Substitutions in a nanobody designed against an Rrf2 family regulator

The target is an Rrf2 family transcriptional regulator from the PVC group.

Target sequence: MTPYGKVAQAAISSTSLLAEHYSATGSQRLNSREIAERRQLSQAIVGKVLTTLSQVGIVTGSPGPGGGYTLARAPRLITLSEVVAPFDRLEDTLMCPFGKGWCGTGPQCPLHQKLDQLRHQVSDFLTKTTLASFQT

Starting nanobody, numbered sequentially along the chain: QVQLQESGGGLVQPGGSLRLSCAASGTDVRIFPVGWYRQAPGKERELVASIRFDGRTKYAESVEGRFTISRDNVKNTLYLQMNSLKPEDTAMYYCRDGFTFSWGQGTQVTVSS

Backbone model:
Amino acid sequence: MTPYGKVAQAAISSTSLLAEHYSATGSQRLNSREIAERRQLSQAIVGKVLTTLSQVGIVTGSPGPGGGYTLARAPRLITLSEVVAPFDRLEDTLMCPFGKGWCGTGPQCPLHQKLDQLRHQVSDFLTKTTLASFQT
Amino acid sequence: QVQLQESGGGLVQPGGSLRLSCAASGTDVRIFPVGWYRQAPGKERELVASIRFDGRTKYAESVEGRFTISRDNVKNTLYLQMNSLKPEDTAMYYCRDGFTFSWGQGTQVTVSS
């Protein structure tokens, strides 16, 4: 079980490649086909990921010579949380297995606080980790 | 660290209007799932309005058509415009970041004649 779904995984995988190619003065731009090939992802999923990340300002697309996508900011300024947040609701992960049978209609189940702690630990990991991790 | 500071609450007559603000730091209202919640005395907190990264909004049925959520990405601030206020809108209003599960301190809205 991962703290994020498959689309968010593709978002991290795609932006990690962009981080490897990032330069403040001349980042190599990559299109969705190149990213999909390098990361063994569906080109359709990568295209959708990059479109969404462009909408939120994590990547920029550029037509014309050297077209494709780059990170919009230095990798050290982009957290994993920013990359995954458009695709996943973290509150929907690690849900109580009892639903309405216990937590929904009565007192909290014995797992409630522990699952809440795990969700906070996942949030902490994602907010403190940046794409700089992929620049060696 | 995520910090959320609500303001703009107060006492208002039925039919009146208020605009709530939530100044955010340590998060980005453009990207992360932020929204407005309220808690009336004796009740659980309920979602009032939320806005997605793409600008799509969601409202509780009880406030739809009267309340408008918006944001200012430059000021990193979330707003709730509340029109045609009713006594049943009386509650403590909270801003929440749904990714970090952070809450603001709340701002009281009281609607009475």

All structures and binding effects described here are computer predictions, not measurements.

Q: What happens with F to N at position 32 and T to H at position 100 of the nanobody?

A: Predicted binding is reduced. In the starting design, F32 in CDR1 rests against target S81, E82 and A85, while T100 in CDR3 only grazes the target. The variant has no reliable pose. Losing a large nonpolar side chain at 32 may matter, but neither substitution is isolated.

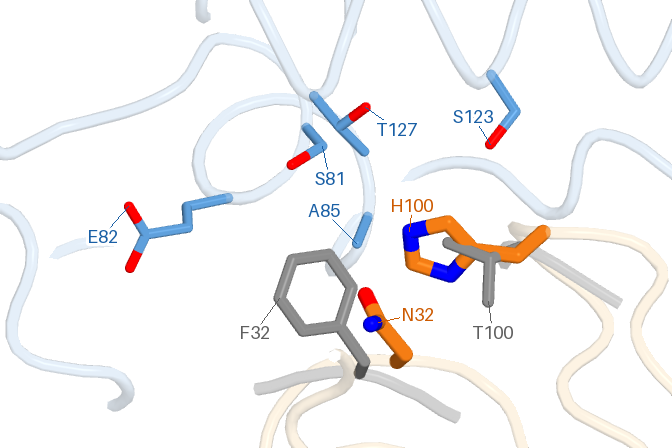
F to N at 32 and T to H at 100 near target S81, E82, A85 and S123, with old side chains gray, new ones orange and target residues blue. Here and below, any dashes link polar atoms that lie close in one sampled model; the text counts only contacts that most of the models share.

Q: How does the starting design respond to I to L at position 31, F to Y at 32, R to N at 96 and F to H at 101?

A: The variant comes out behind in the prediction. Originally, I31 touches target E82 and P86, R96 forms a salt bridge with target E91, and F101 lies against target L90, E91, R119 and H120. Asparagine cannot keep that charge pairing, and histidine is more polar than phenylalanine, but with the new pose uncertain, the cause stays open.

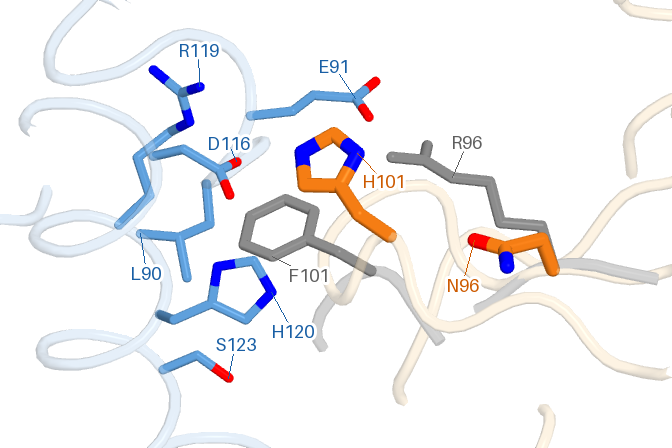
F to H at 101 and R to N at 96, overlaid on the earlier pose near target L90, E91, R119 and H120.

Q: What about F to M at position 32 with V to M at position 34?

A: Predicted affinity rises, and this design becomes the parent, the basis for further substitutions. M32 covers target S81, E82 and A85 as the ring did, and a flexible chain may fit there more easily. Position 34 has no lasting target contact before or after. Binder R52 now approaches target R89, a like charge, so the contacts do not clearly explain the gain.

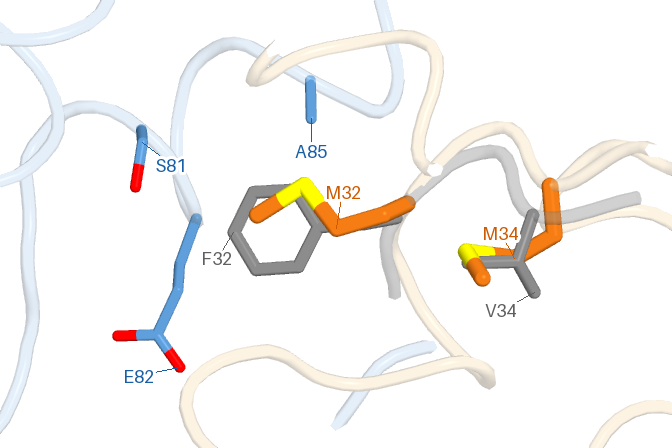
F to M at 32 and V to M at 34, with target S81, E82 and A85.

Q: In CDR3, what follows from F to N at position 99 and F to Y at position 101?

A: Predicted affinity falls sharply. The parent's F99 nestles among target S81, V84, A85, L90 and L126, and its backbone hydrogen-bonds to target S123. F101 meets target L90, R119 and H120. Both replacements add polarity beside nonpolar surface, but the variant cannot be placed with confidence, and either could be responsible.

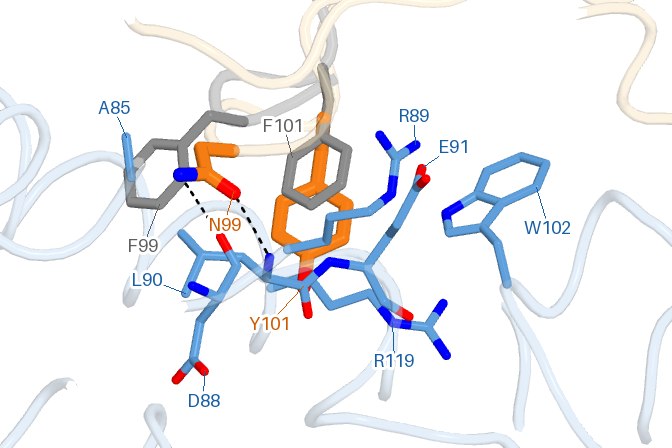
F to N at 99 and F to Y at 101 near target A85, D88, L90 and R119.

Q: How does the parent fare with M to Y at position 32 and M to K at position 34?

A: The predicted effect is strongly negative, and no dependable pose emerges. Tyrosine puts a rigid ring where M32 meets target S81, E82 and A85. Position 34 makes no regular target contact and typically points into a nanobody's core, where a charge could disturb the fold.

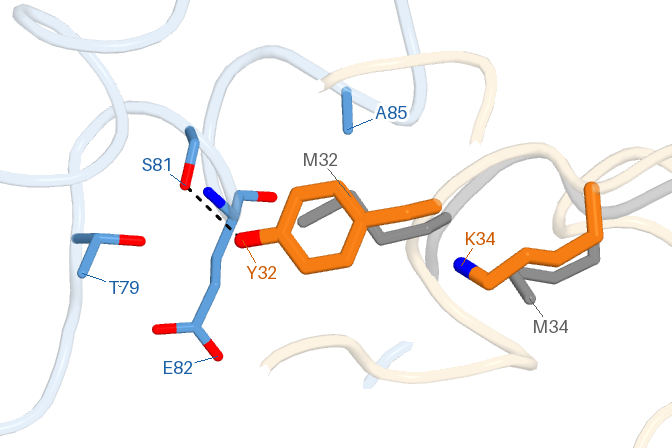
M to Y at 32 and M to K at 34, with target T79, S81, E82 and A85.

Q: What does F to W at position 99 do on its own?

A: It is computed to be unfavorable. The new contacts are uncertain, but the larger ring system may fit poorly in the space F99 occupies among target V84, A85, L90 and L126.

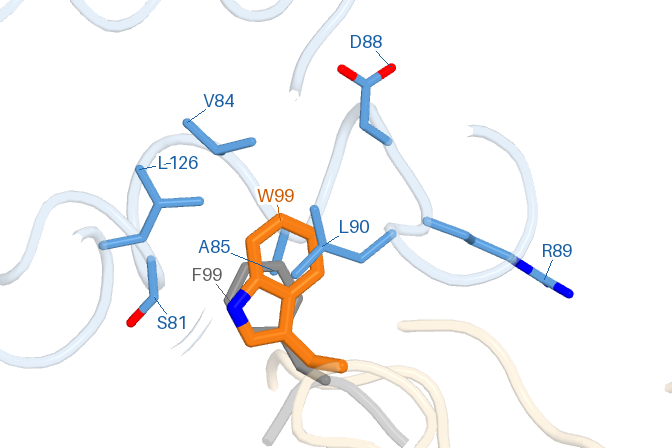
F to W at 99 among target S81, V84, A85, L90 and L126.

Q: What is the effect of D to S at position 28 and F to W at position 53?

A: Predicted binding is improved, and both substitutions carry forward. D28 in CDR1 sits near target E82, and neutral serine removes that like-charge pairing without making a steady contact itself. In CDR2, W53 keeps phenylalanine's contacts with target T52, Q55, V56 and P86 and adds a hydrogen bond to the P86 backbone, which its ring NH makes possible. Either or both could account for the gain.

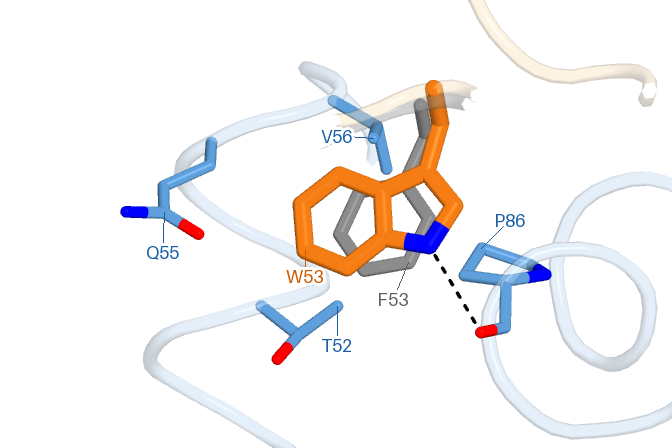
F to W at 53 beside target T52, Q55, V56 and P86.

Q: How do F to I at position 99 and F to E at position 101 affect this parent?

A: The design comes out far behind in the prediction, without a trustworthy pose. Branched isoleucine may not reproduce the fit of F99 against target V84, L90 and L126. Glutamate replaces the ring lying on target L90, R119 and H120 with a charge, possibly a poor trade despite the nearby arginine.

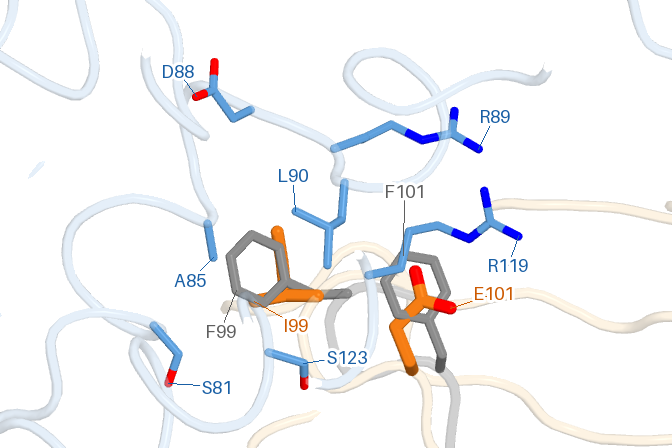
F to I at 99 and F to E at 101 near target A85, L90, R119 and S123.

Q: In CDR1, what comes of R to K at position 30 and I to L at position 31?

A: Predicted binding is greatly reduced. The parent's R30 hydrogen-bonds to the backbone of target Q55 and leans on V56, while I31 touches target V56, E82 and P86. The variant's placement is unresolved. Charge and nonpolar character are preserved, so side-chain shape probably matters at one or both positions.

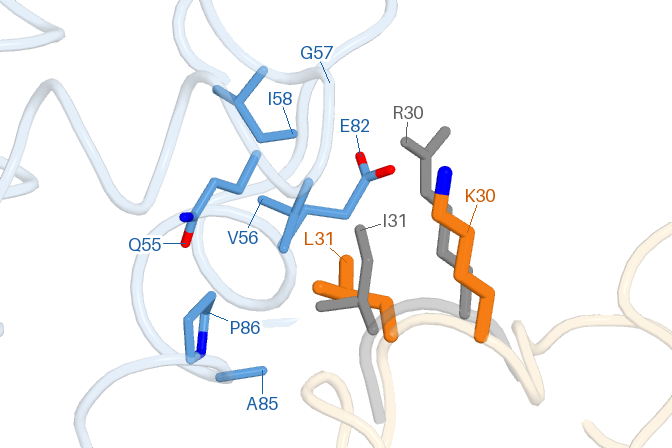
R to K at 30 and I to L at 31 near target Q55, V56, E82 and P86.

Q: What happens with R to S at position 30, R to K at 52, R to S at 96 and F to S at 99?

A: Predicted affinity drops steeply, and the pose is unreliable. Serine is probably too short to replace R30 at target Q55 and V56, or F99 at target L90 and L126. In this parent, R52 merely lies near target R89 and R96 has no stable contact, so those substitutions have less obvious contact to lose.

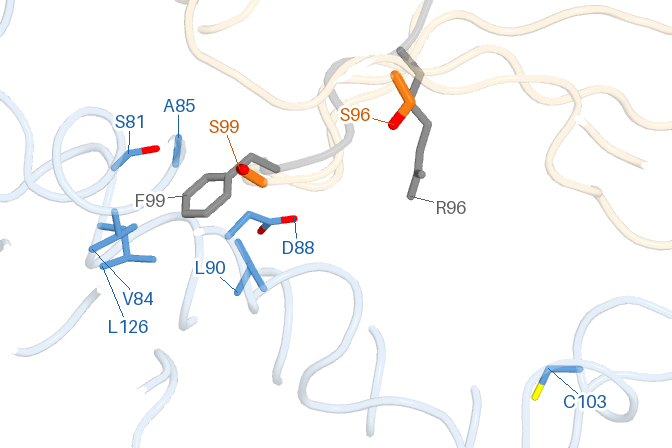
F to S at 99 and R to S at 96, with target V84, A85, L90 and L126.

Q: What does M to Y at position 32 do alone?

A: It is computed to be highly unfavorable. M32 fits against target S81, E82 and A85, whereas the tyrosine variant finds no convincing pose. The ring may be hard to accommodate in this parent, whose F99 also touches target S81 and A85.

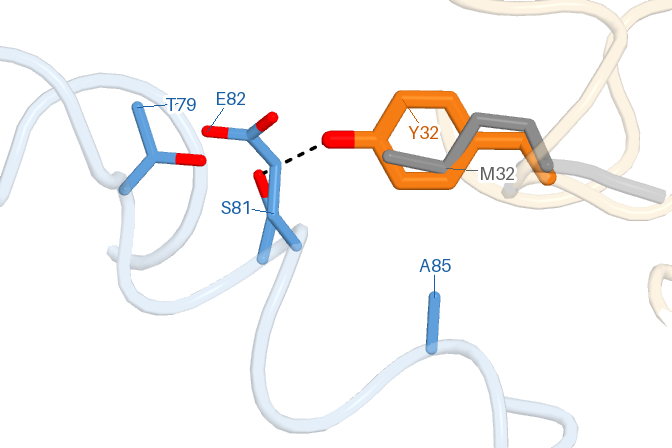
M to Y at 32 beside target T79, S81, E82 and A85.

Q: And if M to Y at position 32 comes with S to N at 28, R to K at 30 and W to F at 53?

A: The predicted effect is large and negative. Y32 hydrogen-bonds to target S81 but loses the contact with E82. K30 still touches target V56 but lacks the bond to the Q55 backbone, and F53 gives up both Q55 and the bond to the target P86 backbone. N28, like serine, stays unengaged. These losses plausibly outweigh the new bond and an added contact between binder Y37 and target T105.

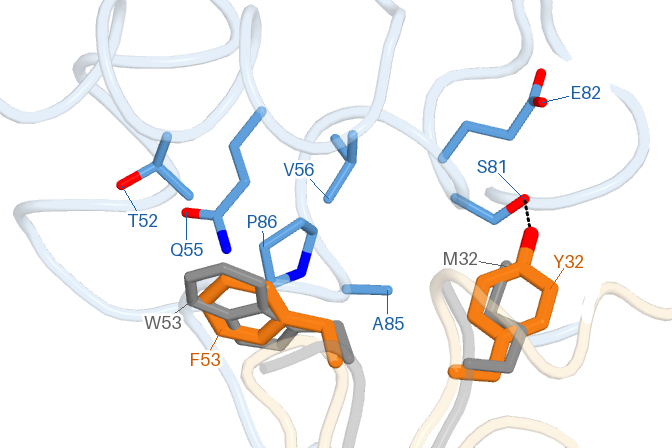
W to F at 53 and M to Y at 32 near target Q55, V56, S81 and P86.

Q: How does F to Q at position 99 compare with the parent?

A: It comes out ahead in the prediction and becomes the new parent. Q99 gives up the ring's contacts with target S81, V84 and L126 but keeps A85 and L90. It hydrogen-bonds to the backbone of target D88 and L90, while its own backbone bonds to target S123, which F101 now also touches. This seemingly nonpolar site thus offers polar partners, which glutamine may reach better than the shorter asparagine or serine, though those were never tried alone.

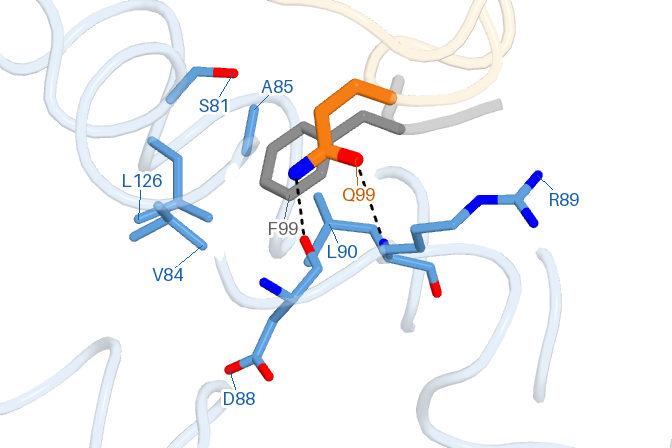
F to Q at 99 among target A85, D88, L90 and L126.

Q: With Q99 in place, what does M to Y at position 32 do?

A: Predicted affinity falls. Y32 keeps methionine's contacts with target S81 and E82, adds A85, and hydrogen-bonds to S81 and the E82 backbone. However, binder I31 loses target I58 and P86, and Q99 trades target A85 for T127. The ring appears to gain its contacts at its neighbors' expense.

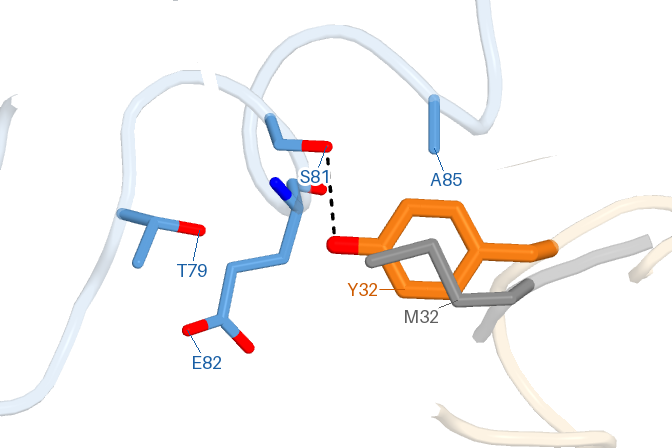
M to Y at 32 with target T79, S81, E82 and A85.

Q: What results from V to F at position 29, M to Y at 32, R to M at 96 and G to L at 98?

A: The combination is computed to be favorable, and all of it carries forward. Y32 hydrogen-bonds to target S81 and lies against S81, E82 and A85. Binder S28 now bonds to target E82, and Q99 switches from the target D88 and L90 backbone to S81. M96 gives up this parent's salt bridge to target E91. Position 29 still has no steady contact, and L98, like glycine, only brushes target E91. Since Y32 alone is unfavorable in the prediction, its companions may reshape the loops to accommodate it.

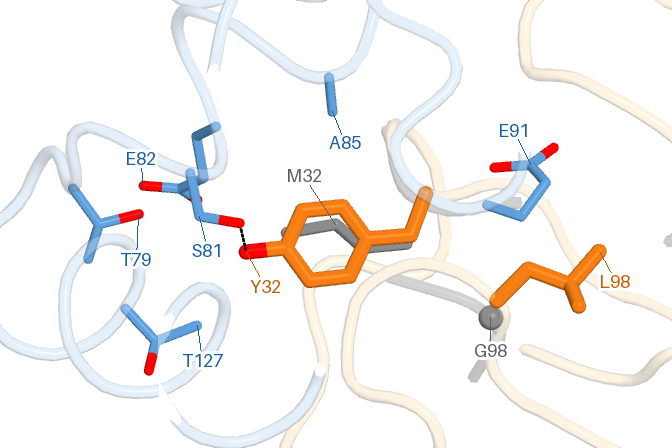
M to Y at 32 and G to L at 98 near target S81, E82, A85 and E91.

Q: What does Q to A at position 99 do to this parent?

A: Predicted binding is reduced. Alanine keeps the backbone hydrogen bond to target S123 but loses glutamine's bond to target S81 and its contact with A85. Binder F101 also slips off target L90. The glutamine side chain therefore seems to support its neighbor as well as making contacts itself.

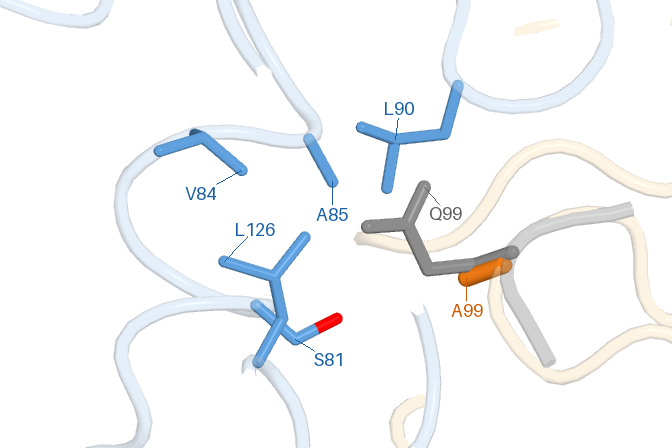
Q to A at 99 among target S81, V84, A85 and L90.

The best design overall is the parent carrying S28, F29, Y32, M34, W53, M96, L98 and Q99. It has a confidently modelled interface and comes out far ahead of the starting design in the prediction.

Final sequence: QVQLQESGGGLVQPGGSLRLSCAASGTSFRIYPMGWYRQAPGKERELVASIRWDGRTKYAESVEGRFTISRDNVKNTLYLQMNSLKPEDTAMYYCMDLQTFSWGQGTQVTVSS

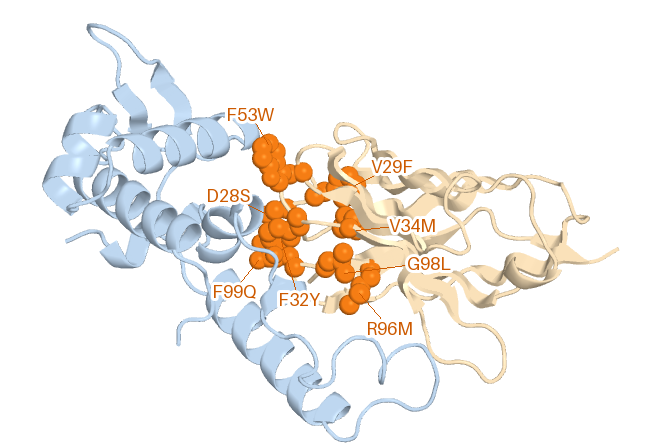
The final complex, with the target pale blue, the binder pale orange and side chains that differ from the start as orange spheres.

Around target S81, E82 and A85, the predictions favor packing combined with neutral hydrogen bonding. Glutamine suits binder position 99, ahead of phenylalanine and alanine in direct comparisons. Position 32 takes methionine, while tyrosine comes out ahead only alongside F29, M96 and L98. Near target E82, serine at 28 appears preferable to an acid.

Over target Q55, V56 and P86, the favored designs use R30 and W53 to bond to the backbone, with I31 packing nearby. They keep F101 against target L90, R119 and H120, although these positions were never varied alone. The salt bridge from binder R96 is dispensable, and in the final model binder R52 pairs with target E91 and bonds to the backbone of target A85 and D88.

The predictions argue against tryptophan or very small side chains at 99 and, less directly, against a charge at 34, polar replacements at 101, or the seemingly conservative pair of K30 and L31. They also caution against adding a hydrogen bond at the cost of neighboring packing.